The binder covers a mostly helical patch on its target, a KTSC domain-containing protein from Gammaproteobacteria. The patch mixes aromatic and aliphatic side chains with polar ones, and extends onto strand and loop residues near the target's N-terminus. The binder is a nanobody (VHH) of 126 residues. All structures and binding outcomes here are computed predictions, and none comes from an experiment.

Target sequence: MNMIPVRSSAIRAIGYDTDTNQLGIQFTSHSTIYTFYNVPFRVFNELMAAPSKGNYYHAYIEGNYKG

Starting nanobody: QVQLVESGGGLVQPGGSLRLSCVASGFTSYSYTFYLMGWFRQAPGKEREGLSRITSTSSGYTSYSDSVKGRFTISRDNAKNTVYLQMNSLKPEDTAVYYCARIEYDLKLGTETVYWGQGTQVTVSS

Numbering is sequential along each chain and follows no antibody scheme. At the start, the nanobody meets the target through Phe34 and Leu36 in CDR1, Arg53, Thr55 and Tyr61 in CDR2, framework Ser63, and Tyr105, Leu107 and Lys108 in CDR3. Every change is in the binder. Each mutant is built from and compared with the current lead, the best design so far, which is initially the starting nanobody.

Problem: In CDR3, Lys108 makes a backbone hydrogen bond to target Asn2, and Thr111 grazes target Ile4. K108H with T111Y: keep or toss, on predicted binding?

Solution: Toss; predicted binding worsens. His108 retains the backbone bond and Tyr111 still only grazes Ile4, so the contacts do not explain the decline.

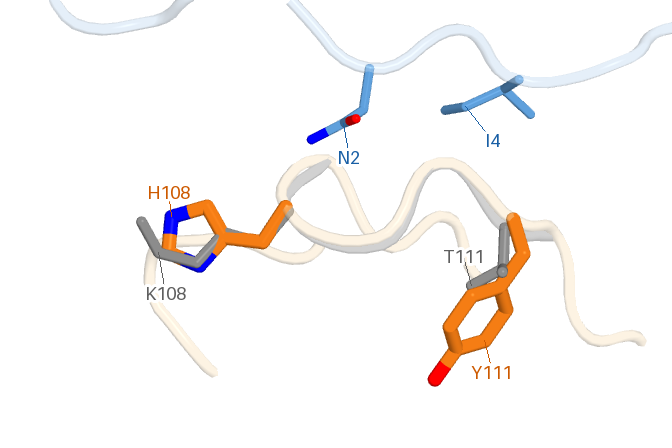
K108H and T111Y beside target Asn2 and Ile4, with old side chains in gray, new ones in orange and target residues in blue. Dashes in these pictures mark polar contacts in a single prediction; the discussion ignores those that don't recur across predictions.

Problem: Binder Leu36 rests on target Met48 and Ala49, and binder Tyr61 on target Glu46 and Ala49. The claim is that L36I with Y61A is a better predicted binder than the current lead. Agree or disagree?

Solution: Disagree; it is predicted to bind far worse, and no reliable bound arrangement emerges. Removing the tyrosine ring probably uncovers part of the helix, though the altered branching at position 36 may also matter.

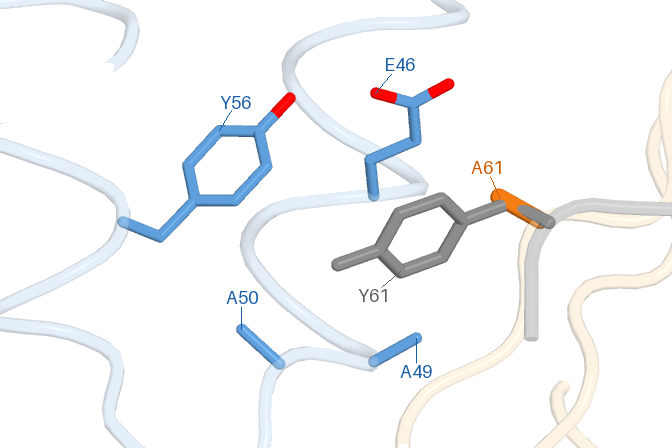
Y61A, laid onto the earlier design's pose, with target Glu46, Ala49, Ala50 and Tyr56.

Problem: Ser56 in CDR2 brushes target Asn45, while Leu107 in CDR3 lies against target Phe44. Could S56Q with L107Q cost the binder some of its predicted grip?

Solution: Yes, the modelled grip loosens greatly, and the binder's placement becomes uncertain. A polar amide is plausibly a poor substitute for leucine against an aromatic ring, but neither change is tested alone.

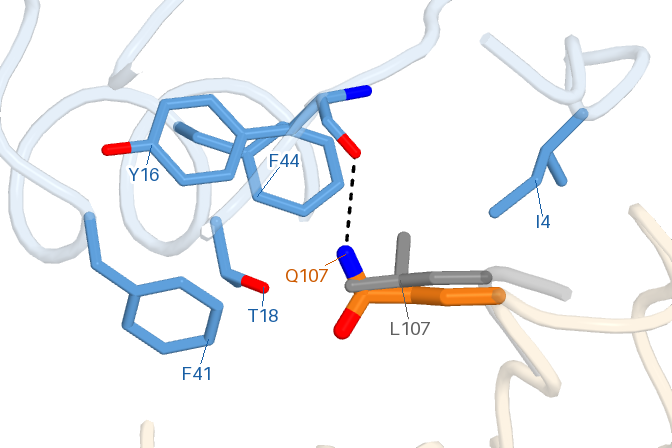
L107Q among target Ile4, Tyr16, Thr18, Phe41 and Phe44.

Problem: Binder Thr55 sits against target Asn45, and binder Leu107 against target Phe44. T55K with L107S: keep or toss, going by the prediction?

Solution: Toss; computed binding worsens sharply, with no dependable pose. Serine likely gives up hydrophobic contact, and a long, charged lysine may fit poorly so close to the helix.

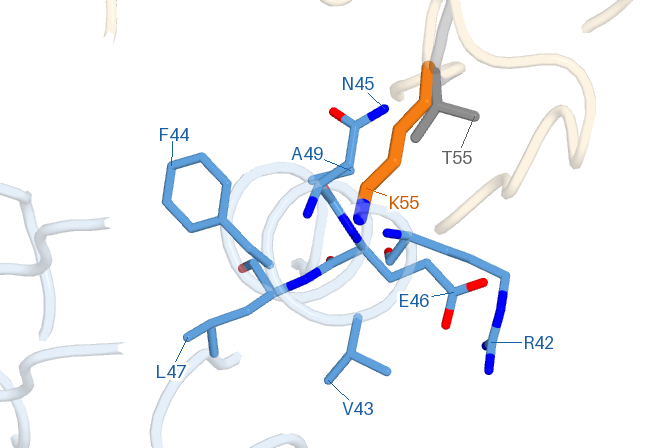
T55K, laid onto the earlier design's pose, with the target stretch from Arg42 to Leu47 and Ala49.

Problem: In CDR2, Arg53 leans on target Ala49 and Thr55 on target Asn45. The claim is that R53Y with T55N beats the current lead in predicted binding. Agree or disagree?

Solution: Disagree; it is expected to bind much worse. Both new residues only skim their partners, which suggests that this pair fits the helix less closely.

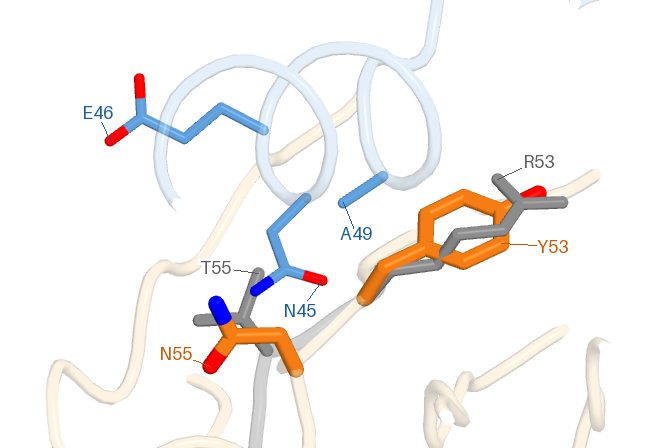
R53Y and T55N near target Asn45, Glu46 and Ala49.

Problem: Binder Thr55 contacts target Asn45, and Gly110 in CDR3 lightly touches the target from Asn2 to Pro5. Could T55V with G110P weaken the modelled grip?

Solution: Yes, the predicted grip loosens. Yet Val55 meets target Asn45 and Glu46, Pro110 presses on target Asn2 and Ile4, and binder Ser59 reaches target Arg42. Added contact is no guarantee of improvement; proline may impose an unfavorable loop shape.

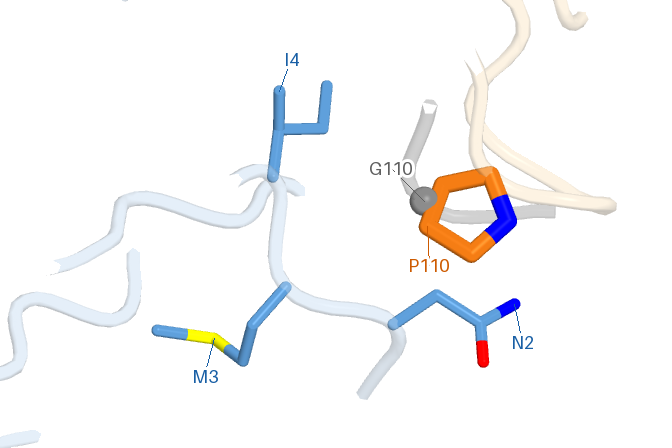
G110P beside target Asn2, Met3 and Ile4.

Problem: Binder Arg53 rests against target Ala49. R53I: keep or toss, on predicted binding?

Solution: Either. Predicted binding is about the same, so the starting design remains the current lead. Ile53 also rests on Ala49, suggesting that this contact needs nonpolar atoms more than a charge.

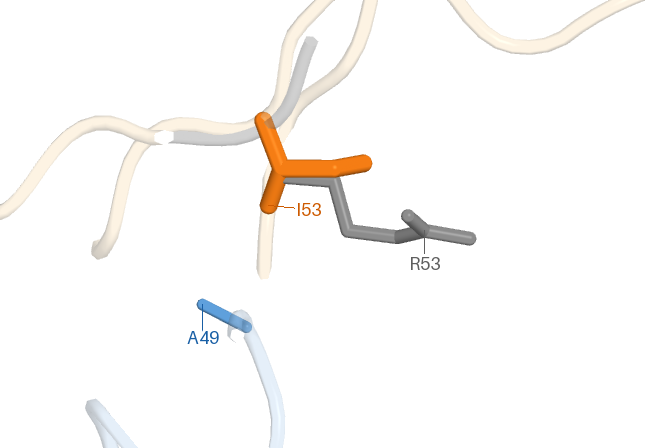
R53I next to target Ala49.

Problem: Ser31 in CDR1 has no lasting contact with the target, and binder Thr55 lies on target Asn45. The claim is that S31P with T55V is a better predicted binder than the current lead. Agree or disagree?

Solution: Agree, it is predicted to bind better and becomes the current lead. Pro31 makes no steady contact, Val55 stays on Asn45, and binder Ser59 again picks up target Arg42. Valine preserves threonine's branched shape without the hydroxyl, and proline may steady CDR1. Either could account for the gain.

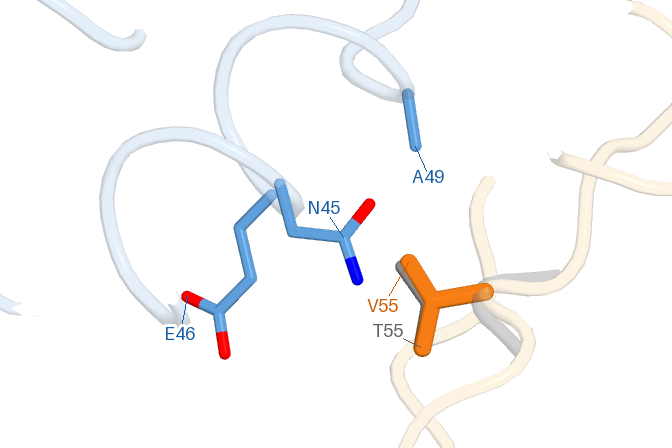
T55V with target Asn45, Glu46 and Ala49.

Problem: Binder Tyr61 covers target Glu46 and Ala49, while Tyr105 in CDR3 spans target Ile4 and Met48. Could Y61F with Y105P cost some predicted grip?

Solution: Yes, the computed grip loosens severely, and the complex cannot be placed with confidence. Y61F removes only a hydroxyl, so the likelier cause is Y105P, which removes an aromatic ring and restricts the backbone.

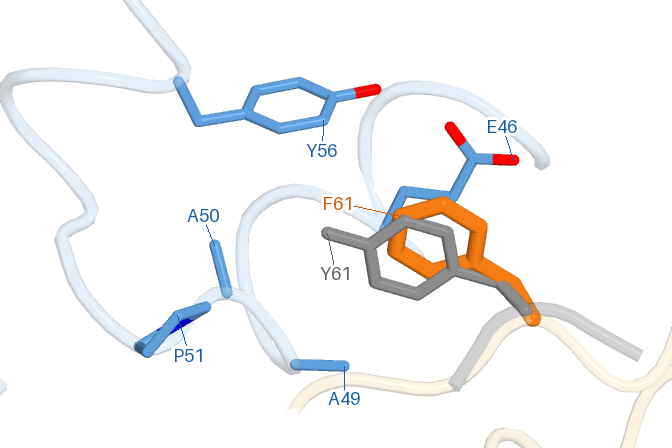
Y61F, laid onto the earlier design's pose, with target Glu46, Ala49, Ala50, Pro51 and Tyr56.

Problem: Binder Gly110 skims target Asn2, Met3, Ile4 and Pro5. G110P alone: keep or toss, as modelled?

Solution: Toss; predicted binding worsens greatly. Pro110 presses on target Asn2 and Ile4, and binder Leu107 gains a backbone hydrogen bond to Asn2, but binder Thr57 loses its hydrogen bond to target Asn45. Glycine's flexibility may let CDR3 settle without disturbing CDR2. The proline probably also explains the earlier decline when it accompanies T55V.

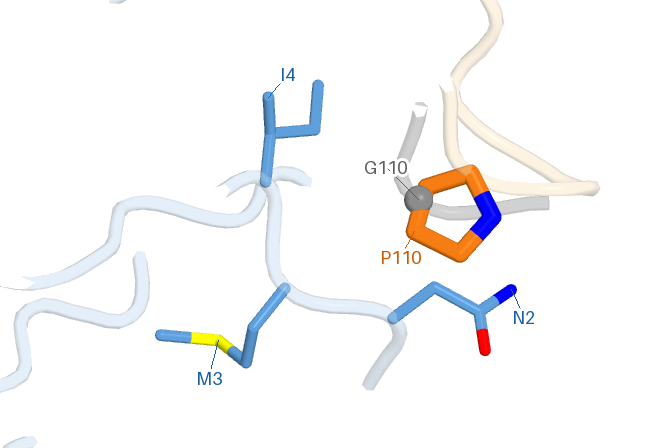
G110P with target Asn2, Met3 and Ile4.

Problem: In CDR1, Phe34 nestles among target Phe41, Phe44, Asn45 and Met48, while Met37 has no stable target contact. The claim is that F34A with M37N improves on the current lead's predicted binding. Agree or disagree?

Solution: Agree, it binds better in the prediction, and both changes carry forward. Ala34 touches only Phe41. Binder Leu36, Val55 and Thr57 gain packing against target Met48, Glu46 and Asn45, respectively, although Thr57 gives up its hydrogen bond. A smaller residue at 34 may let its neighbors sit closer, but M37N could contribute indirectly.

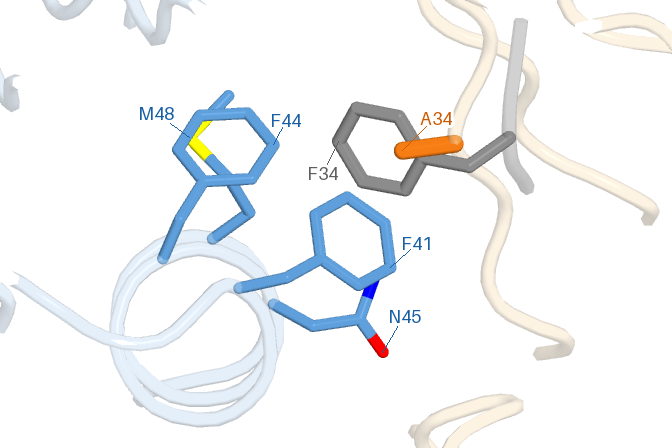
F34A facing target Phe41, Phe44, Asn45 and Met48.

Problem: Tyr35 in CDR1 just reaches target Asn45, and binder Tyr105 lies across target Ile4 and Met48. Could Y35D with Y105L loosen the predicted grip?

Solution: Yes, the modelled grip is far weaker, with no trustworthy pose. Both mutants that replace Tyr105 fare badly, hinting that its broad ring suits those two nonpolar partners. The new charge at 35 could also be costly.

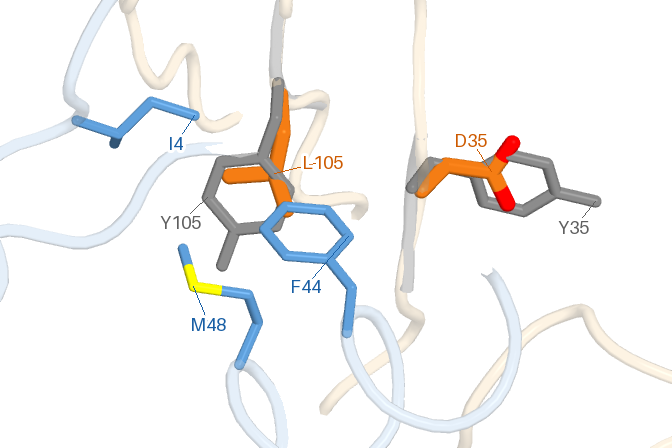
Y105L and Y35D with target Ile4, Phe44 and Met48.

Problem: Ser59 in CDR2 contacts target Arg42 and hydrogen-bonds to target Glu46, while binder Leu107 sits on target Phe44. S59M with L107I: keep or toss, on computed binding?

Solution: Toss; predicted binding drops steeply, and the bound position is unclear. Methionine lacks serine's hydrogen-bonding hydroxyl, and isoleucine branches nearer the backbone than leucine. Either difference might spoil the fit.

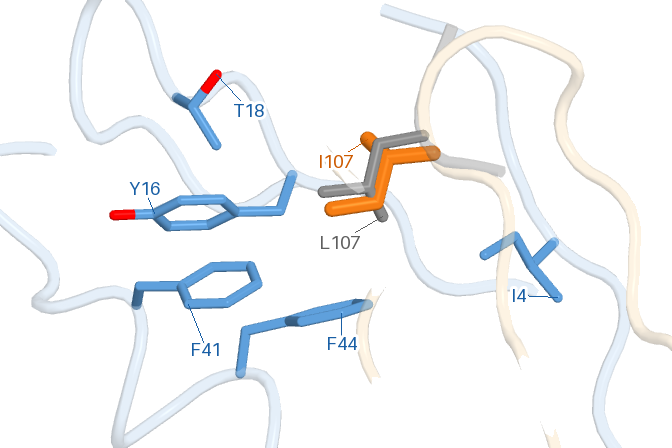
L107I among target Ile4, Tyr16, Thr18, Phe41 and Phe44.

Problem: Binder Ser56 brushes target Asn45. Binder Lys108 has its backbone bond to target Asn2 and, in the current lead, a salt bridge with target Asp19. The claim is that S56Y with K108N is the better predicted binder. Agree or disagree?

Solution: Disagree; predicted binding is about equal, and neither change is adopted. Tyr56 lies against target Phe41 and Asn45, while Asn108 keeps the backbone bond without the salt bridge. Contact with target Arg42 passes from binder Ser59 to Thr57. The gains and losses may cancel.

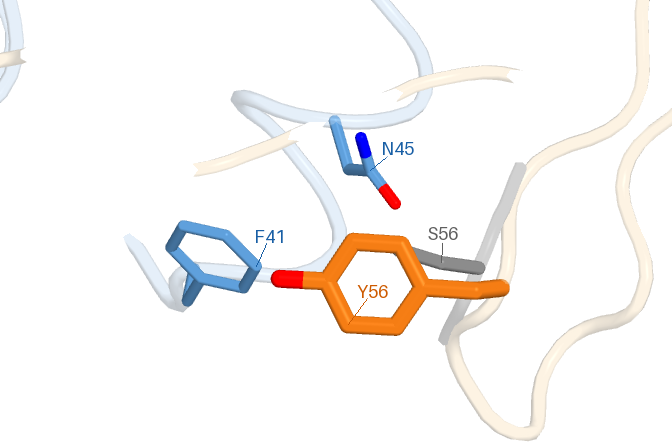
S56Y beside target Phe41 and Asn45.

Problem: Thr57 in CDR2 rests on target Asn45. Could T57Q cost the binder some of its modelled grip?

Solution: No, the predicted grip stays much as before, and the current lead stands. Gln57 still meets Asn45, and binder Leu107 adds target Phe41. That may offset losses in CDR2, where Val55 leaves target Glu46 and Ser59 releases target Arg42 and Glu46.

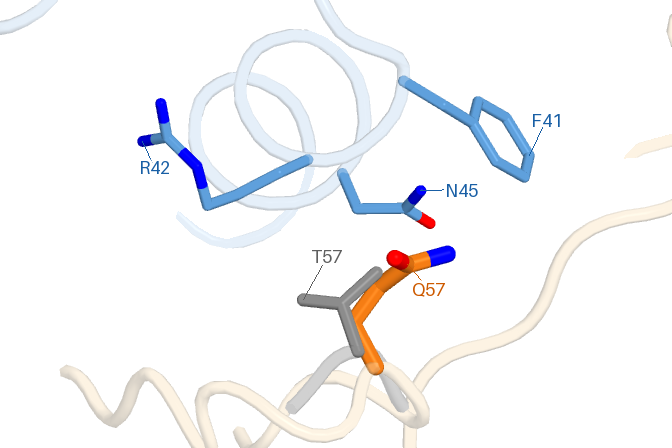
T57Q near target Phe41, Arg42 and Asn45.

Problem: Tyr30 in CDR1 makes no persistent contact with the target. Y30S: keep or toss, on predicted binding?

Solution: Keep; predicted binding improves, making this mutant the current lead. Ser30 has no steady contact either, but neighboring Pro31 gains a backbone hydrogen bond to target Thr18. Shedding the bulky ring may let the loop approach the target.

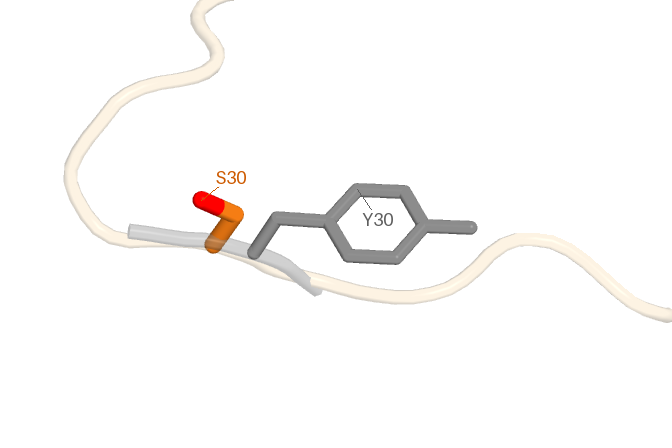
Y30S, with no target residue close enough to be drawn.

Problem: Leu109 in CDR3 only grazes target Asn2. The claim is that L109I outdoes the current lead in predicted binding. Agree or disagree?

Solution: Disagree; the two are predicted to bind about equally, so Leu109 stays. Ile109 grazes Asn2 in the same way, and branching probably matters little at so marginal a contact.

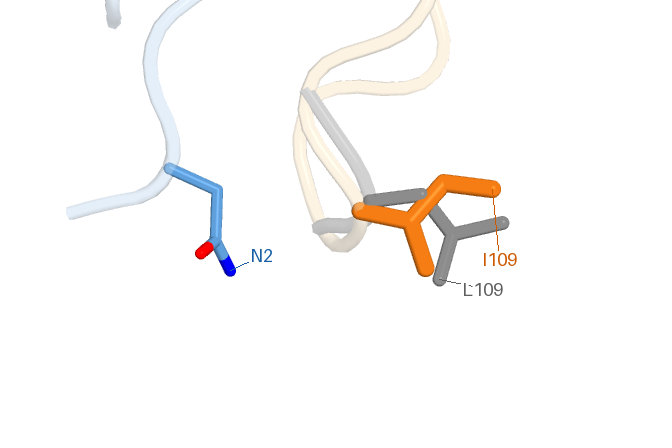
L109I next to target Asn2.

Problem: Binder Leu107 now nestles against target Tyr16, Phe41 and Phe44, and binder Gly110 skims target Asn2 through Pro5. Could L107I with G110P reduce the computed grip?

Solution: Yes, the predicted grip loosens drastically, leaving no convincing pose. G110P is harmful alone in an earlier lead and may be enough to explain this. Isoleucine may also fit the aromatic cluster poorly.

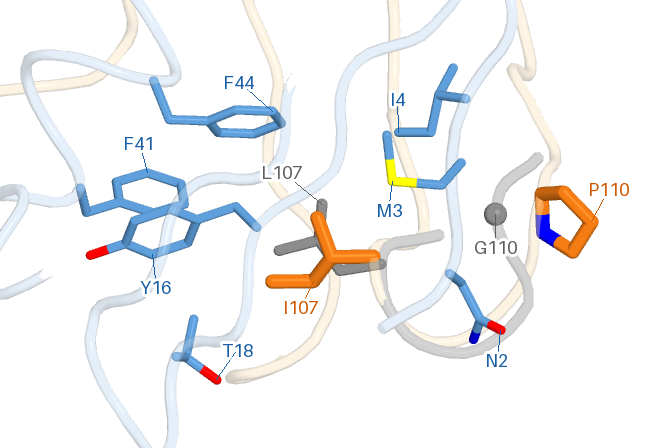
L107I and G110P with target Asn2, Met3, Ile4, Tyr16, Thr18, Phe41 and Phe44.

Problem: Tyr32 in CDR1 lightly touches target Thr18 and Asp19, and binder Leu109 brushes target Asn2. Y32R with L109S: keep or toss, going by the prediction?

Solution: Toss; modelled binding is far worse. Arg32 forms a salt bridge with Asp19 and Ser109 still brushes Asn2, but binder Pro31 loses its backbone bond to Thr18. The new charge pair may come at the expense of a favorable CDR1 shape, though L109S could share the blame.

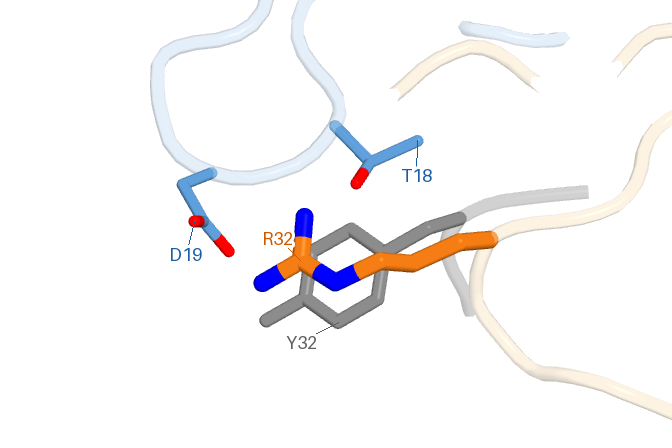
Y32R beside target Thr18 and Asp19.

The best design overall carries Y30S, S31P, F34A, M37N and T55V. It is predicted to bind far better than the starting nanobody, and its interface is modelled with confidence.

Final sequence: QVQLVESGGGLVQPGGSLRLSCVASGFTSSPYTAYLNGWFRQAPGKEREGLSRIVSTSSGYTSYSDSVKGRFTISRDNAKNTVYLQMNSLKPEDTAVYYCARIEYDLKLGTETVYWGQGTQVTVSS

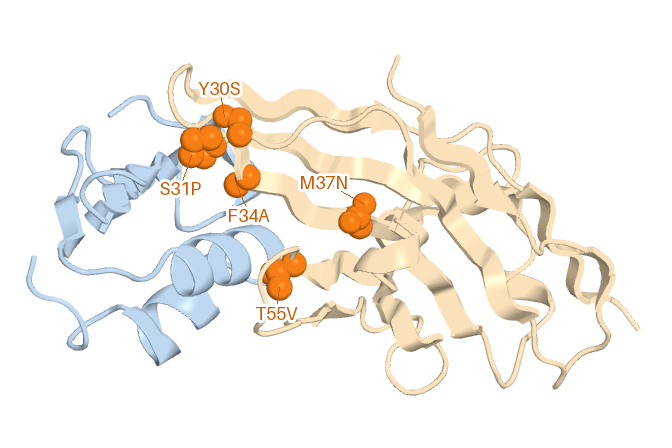
The whole final complex, with the target in pale blue, the binder in pale orange and side chains that differ from the start as orange spheres.

The predictions favor a binder that covers this target's nonpolar patches with well-fitted hydrophobic side chains. In CDR3, that means Leu107 against target Tyr16, Phe41 and Phe44, and Tyr105 across target Ile4 and Met48. Every mutant replacing either fares far worse, although each carries a second change. Binder position 108 bonds to target Asn2 through its backbone with lysine, histidine or asparagine alike.

Along the helix, binder Leu36, Arg53 and Tyr61 gather around target Ala49, with isoleucine serving about as well at 53. Binder Ser63 hydrogen-bonds to that alanine's backbone and contacts target Pro51. The favored design uses compact side chains nearby: Ala34 on target Phe41, Val55 on target Asn45 and Glu46, Thr57 on target Phe41 and Asn45, and Ser59 touching target Arg42 while hydrogen-bonding to Glu46. In CDR1, a small Ser30 appears to help Pro31 bond to target Thr18.

The predictions argue most directly against proline at binder position 110. Paired changes also caution against polar residues or isoleucine at 107, lysine or asparagine at 55, and loss of the aromatic ring at 61 or 105. They favor judging the interface as a whole, since an added contact or salt bridge can accompany weaker predicted binding when a hydrogen bond elsewhere is lost.